A helical surface that mixes isoleucines with charged side chains asks two things of an antibody. It has to cover the oily patches, and it has to offer partners to the polar groups that it pulls out of water along the way. That was the problem at this site on an archaeal HEPN domain-containing protein. All the structures and binding outcomes here were predicted by computer, and none came from an assay.

The target: MDWKNCIQKRIAKEIQVDPNLKKALLMASQKKKDTNRLIPLNDTTASTKICIIYDALREILEATAVIKGYKIYNNECYTSFLKEILKESSWGDQFDSIRIIRNDLNYYGKDITANEAKTILQRMEELEEKIKKKYL

The starting antibody Fv: VH: EVQLVESGGGLVQPGGSLRLSCAASGFTLSYYVIHWVRQAPGKGLEWVAYIDTYEGDTSYADSVKGRFTISADTSKNTAYLQMNSLRAEDTAVYYCARGKVFGPLDYWGQGTLVTVSS VL: DIQMTQSPSSLSASVGDRVTITCRASQSVSIFLAWYQQKPGKAPKLLIYSASKLQSGVPSRFSGSRSGTDFTLTISSLQPEDFATYYCQQYFFSSDKYTFGQGTKVEIK

Antibody residues carry a VH or VL label, target residues carry none, and numbering runs sequentially along each chain. At the start, VL F32 and VL F93 lay against the patch around I101, while VH E55 paired with K130 and VL R66 with D104.

The first variant was VH D57E + VL S28L. The aspartate had no stable partner, and the serine only grazed E116. Predicted binding was stronger, and this became the working design. VH E57 formed a salt bridge with R123, plausibly through its extra reach, while VL L28 rested on I112 and made a backbone hydrogen bond to E116. Either swap could have supplied the gain.

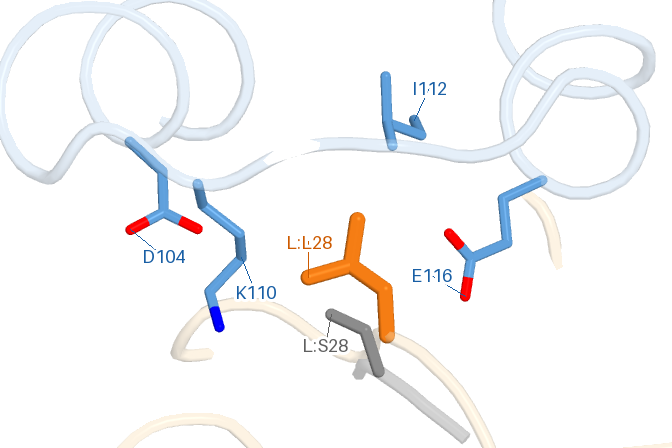
VL S28L near D104, K110, I112 and E116, with the old side chain in gray, the new one in orange and target residues in blue. Only one of the repeated predictions is pictured each time, with dashes for its possible hydrogen bonds; the description keeps to bonds found in a majority of the models.

Next, VL L28K + VL S30Y replaced that leucine on I112 and a serine that hydrogen-bonded to D104. The variant ranked lower. The lysine bonded to the backbone of D111, and the tyrosine lay against I101 and D104 without the hydrogen bond. Covering a carboxylate while removing its partner may have been costly.

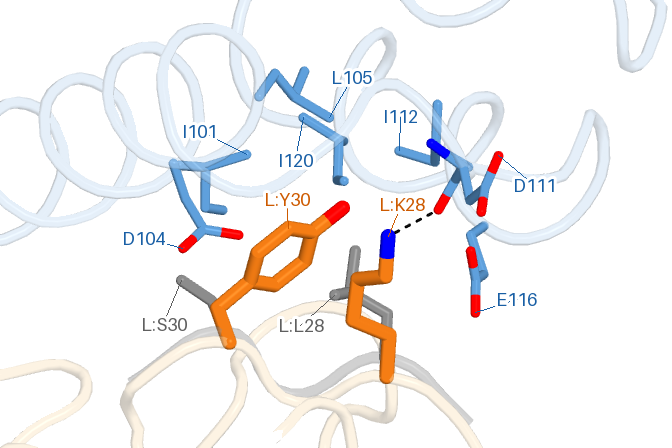
VL L28K + VL S30Y among I101, D104, D111 and I112.

VH I34E + VH Y54R + VL S30Y changed an isoleucine with no lasting target contact, a tyrosine bonded to E88 and the serine bonded to D104. The predicted effect was negative. VH R54 hydrogen-bonded to S89 instead, VL Y30 touched I101, D104 and I120, and VL L28 lost its contacts. VH E34 found no target partner, so any effect it had was probably indirect.

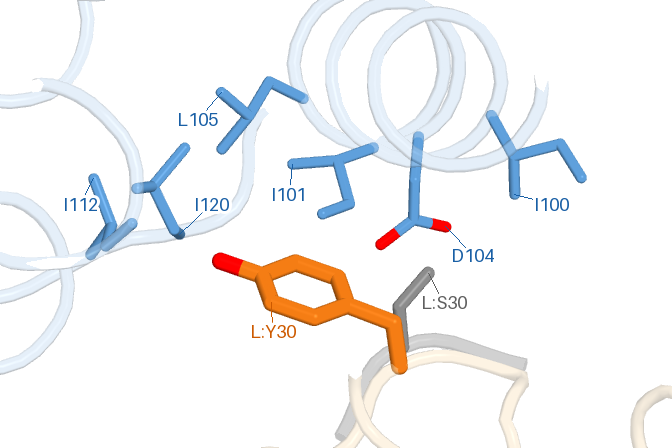
VL S30Y with I101, D104 and I120.

In VH V101A + VL L28K + VL S30Y, the earlier VL pair joined a swap at a valine that touched S90 and D93 and made a backbone hydrogen bond to D93. Predicted binding weakened. The smaller alanine kept only the packing against D93. VL K28 again reached D111, and VL Y30 again traded its hydrogen bond for packing, so lost bonds on either chain could have mattered.

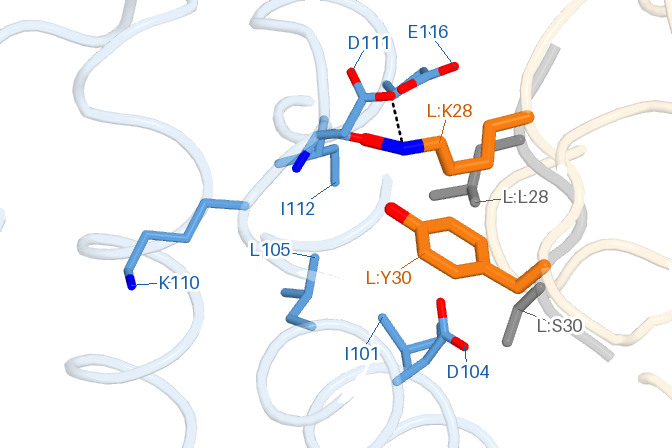
VL L28K + VL S30Y beside I101, D104, L105 and D111.

VL S30Y + VL F92Y altered the D104-bonded serine and a phenylalanine resting on I101 and I120. It ranked below the working design. VL Y30 made no bond to D104, VL Y92 only brushed the isoleucines, and VL L28 came off the target. The added hydroxyl at VL 92 may have suited that oily spot poorly.

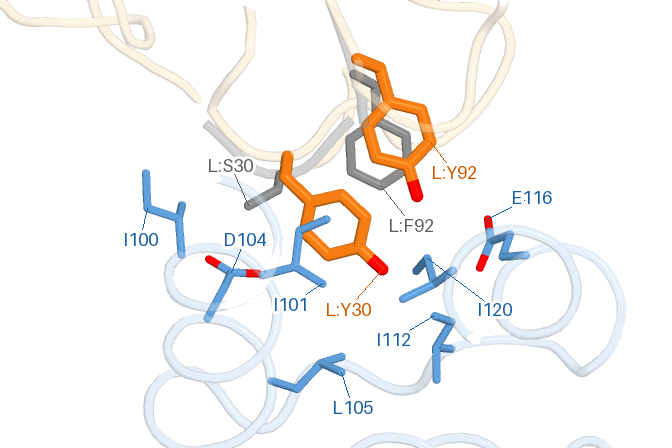
VL S30Y + VL F92Y with I101, D104 and I120.

VH K100R + VL F92Y changed the same phenylalanine along with a lysine that leaned on D93. Binding was predicted to be weaker. The arginine still touched D93 but sat near the positive K83, a possible source of repulsion. VL Y92 kept I101 without I120, and the VL L28 contacts disappeared again.

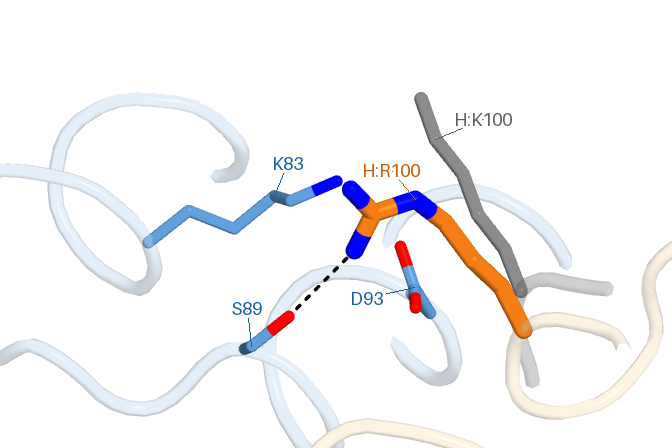
VH K100R near K83, S89 and D93.

Then came VH F102W + VL L28K + VL S95T. The phenylalanine had lain against Q94, S97 and R123, the leucine had held I112 and E116, and the serine had skimmed R123. Predicted binding was much stronger, and all three swaps entered the working design. VH W102 kept the old contacts and added I98. VL K28 rested on Y108 and hydrogen-bonded to the backbones of Y108 and D111, while VL T95 had no steady contact. Elsewhere, VH Y54 settled onto S90 and W91.

The larger ring probably filled its space better, and lysine is well suited to reaching backbone carbonyls, but no swap was tested alone. The lysine's earlier appearances had both included VL S30Y, which may have masked a benefit.

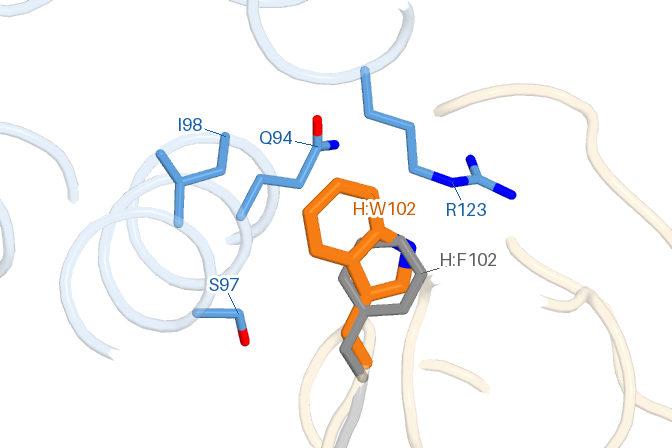
VH F102W against Q94, S97, I98 and R123.

VH Y54M + VL F92Y replaced the tyrosine that now engaged E88, S90 and W91, and the phenylalanine that now touched I101 and Y108. This variant ranked far lower. Methionine kept only S90, and VH E55 lost its bond to Q94. VL Y92 gained a hydrogen bond to E116, but VL bonds to Y107 and Y108 vanished. Losing both ring and hydroxyl at VH 54 likely contributed.

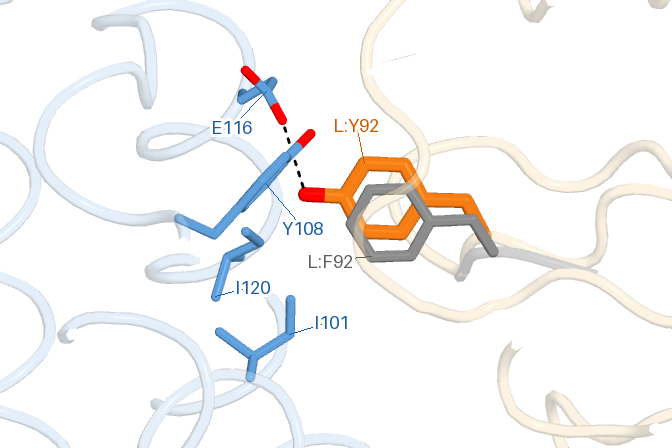
VL F92Y among I101, Y108, E116 and I120.

VH E55Y + VL S94G exchanged a glutamate that paired with K130 and hydrogen-bonded to S90, W91 and Q94, plus a serine that hardly reached T119. The predicted effect was strongly negative. VH Y55 merely leaned on K130, and neighboring VH Y54 lost its contacts. A backbone hydrogen bond from VL G94 to T119 apparently could not replace the network around the carboxylate.

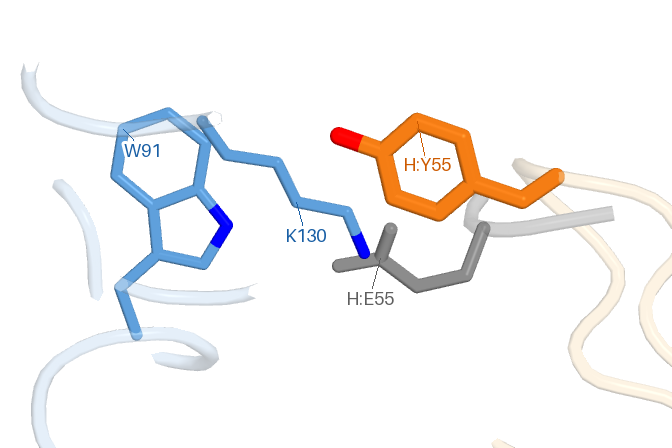
VH E55Y near W91 and K130, with the old binder laid onto the new pose.

VH Y54M + VL S30N revisited the tyrosine at E88, S90 and W91, together with the serine that bonded to D104 and now touched Y108. Predicted binding fell sharply. Methionine lay on S89 and S90, while asparagine kept the D104 bond and touched I101 in place of Y108. Both methionine variants lost the E88 bond and the bond from VH E55 to Q94, which suggested a shared cause.

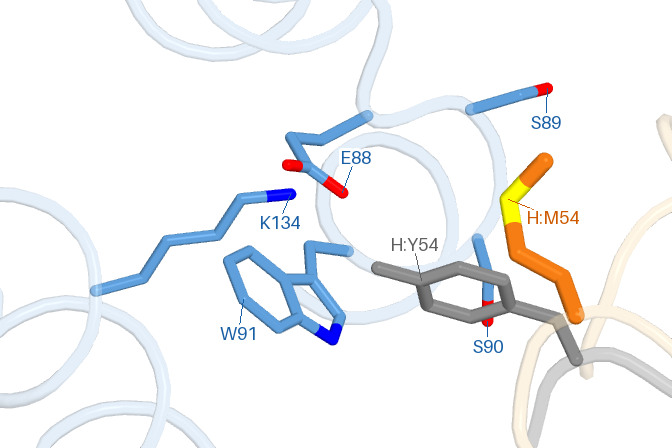
VH Y54M with E88, S89, S90 and W91.

VL S30T + VL F32L changed the serine at D104 and Y108 and a phenylalanine spanning S97, I100 and I101. It ranked far below the working design. No reliable pose emerged, so contacts could not explain the result of these seemingly conservative swaps.

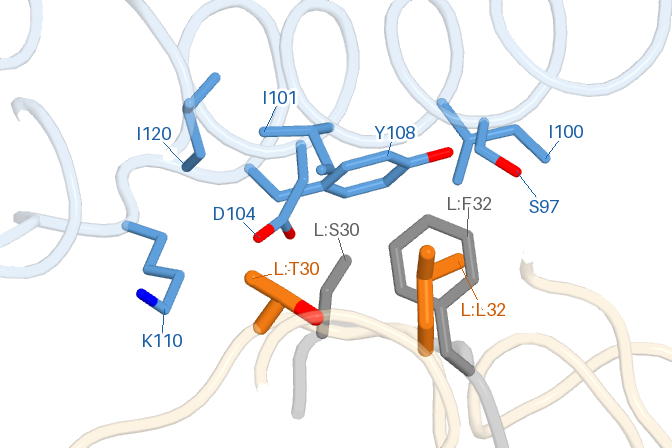
VL S30T + VL F32L with S97, I100, I101, D104 and Y108.

In VH V101D + VL K28N, the outgoing valine had covered S90, D93 and Q94, and the lysine had bonded to Y108 and D111. Predicted binding was much weaker. The aspartate hydrogen-bonded to S90 and Q94 but left D93, perhaps because the acids repelled each other. The asparagine made a backbone bond to E116 in place of the lysine's contacts, and VH Y54 lost its hold.

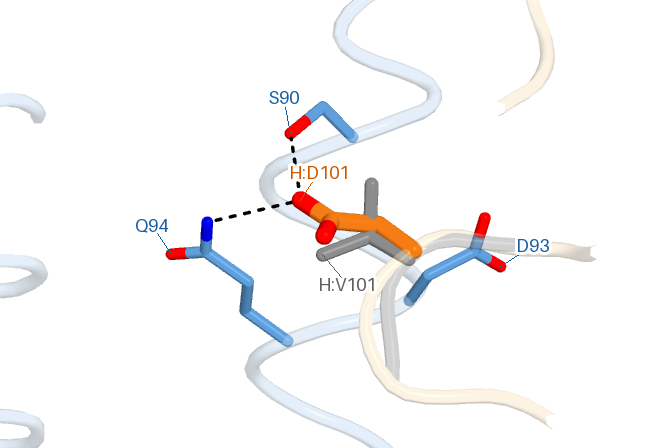
VH V101D beside S90, D93 and Q94.

VH Y54E + VH K100R + VL K28S replaced the tyrosine bonded to E88, the lysine on D93 and the lysine at Y108 and D111. The variant ranked lower. VH E54 sat near E88 and VH R100 near K83, both probably unfavorable pairings of like charges. VL S28 still touched Y108 but lacked the backbone bonds.

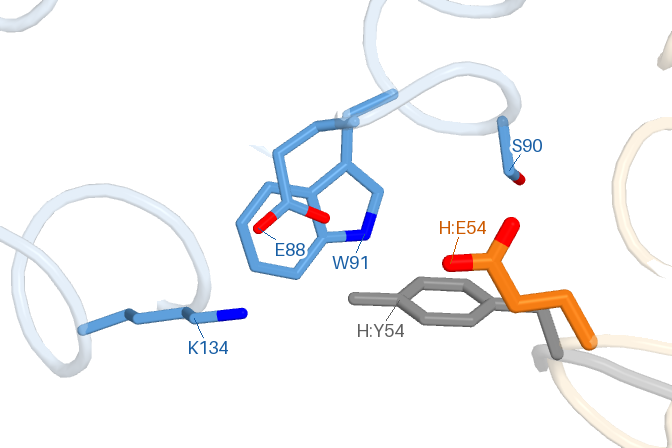
VH Y54E near E88, S90, W91 and K134.

VL I31L + VL S94E changed an isoleucine on I100 and the serine at the fringe of T119. Predicted binding was essentially unchanged, and the working design stayed. Leucine touched I100 and D104, and glutamate lay against E116 and T119. These gains may have been offset as VH V101 slipped from Q94 and VL F93 from I98.

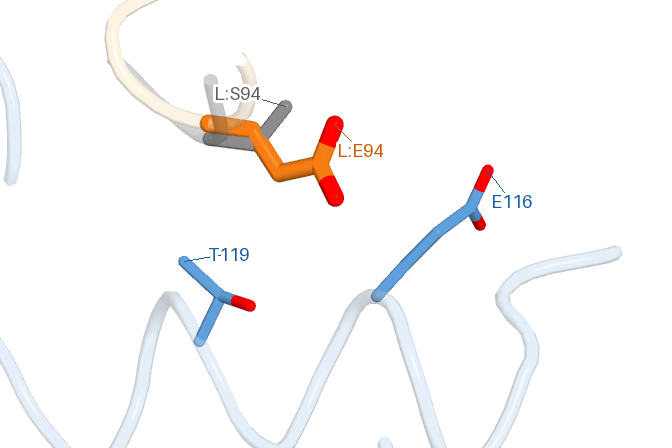
VL S94E beside E116 and T119.

The best design overall carried VH D57E + VH F102W + VL S28K + VL S95T. It ranked far higher than the start, and its interface was predicted with confidence.

Its sequence: VH: EVQLVESGGGLVQPGGSLRLSCAASGFTLSYYVIHWVRQAPGKGLEWVAYIDTYEGETSYADSVKGRFTISADTSKNTAYLQMNSLRAEDTAVYYCARGKVWGPLDYWGQGTLVTVSS VL: DIQMTQSPSSLSASVGDRVTITCRASQKVSIFLAWYQQKPGKAPKLLIYSASKLQSGVPSRFSGSRSGTDFTLTISSLQPEDFATYYCQQYFFSTDKYTFGQGTKVEIK

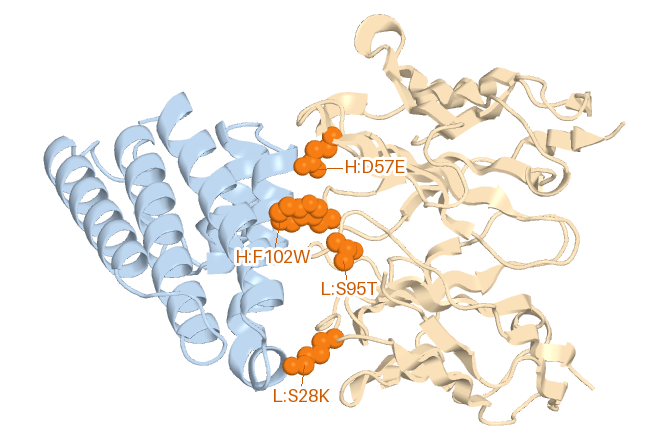
The final complex, with the target in pale blue, the binder in pale orange and side chains that differ from the start as orange spheres.

For this target, the predictions favored an aromatic center: tryptophan at VH 102 reaching I98, and phenylalanines at VL 32, 92 and 93 around I101. Around it they favored well-matched polar groups, with glutamates at VH 55 and 57 for K130 and R123, tyrosine at VH 54 for E88 and W91, serine at VL 30 and arginine at VL 66 for D104, and lysine at VL 28 for the backbone of Y108 and D111. Valine at VH 101 suited the spot beside D93.

They disfavored variants that put like charges near E88, D93 or K83, placed tyrosine at VL 30 or 92, or dismantled the bonds made by VH 54 and 55. Because the swaps always came in groups, each of these preferences remained an inference, but new packing repeatedly failed to make up for lost polar partners.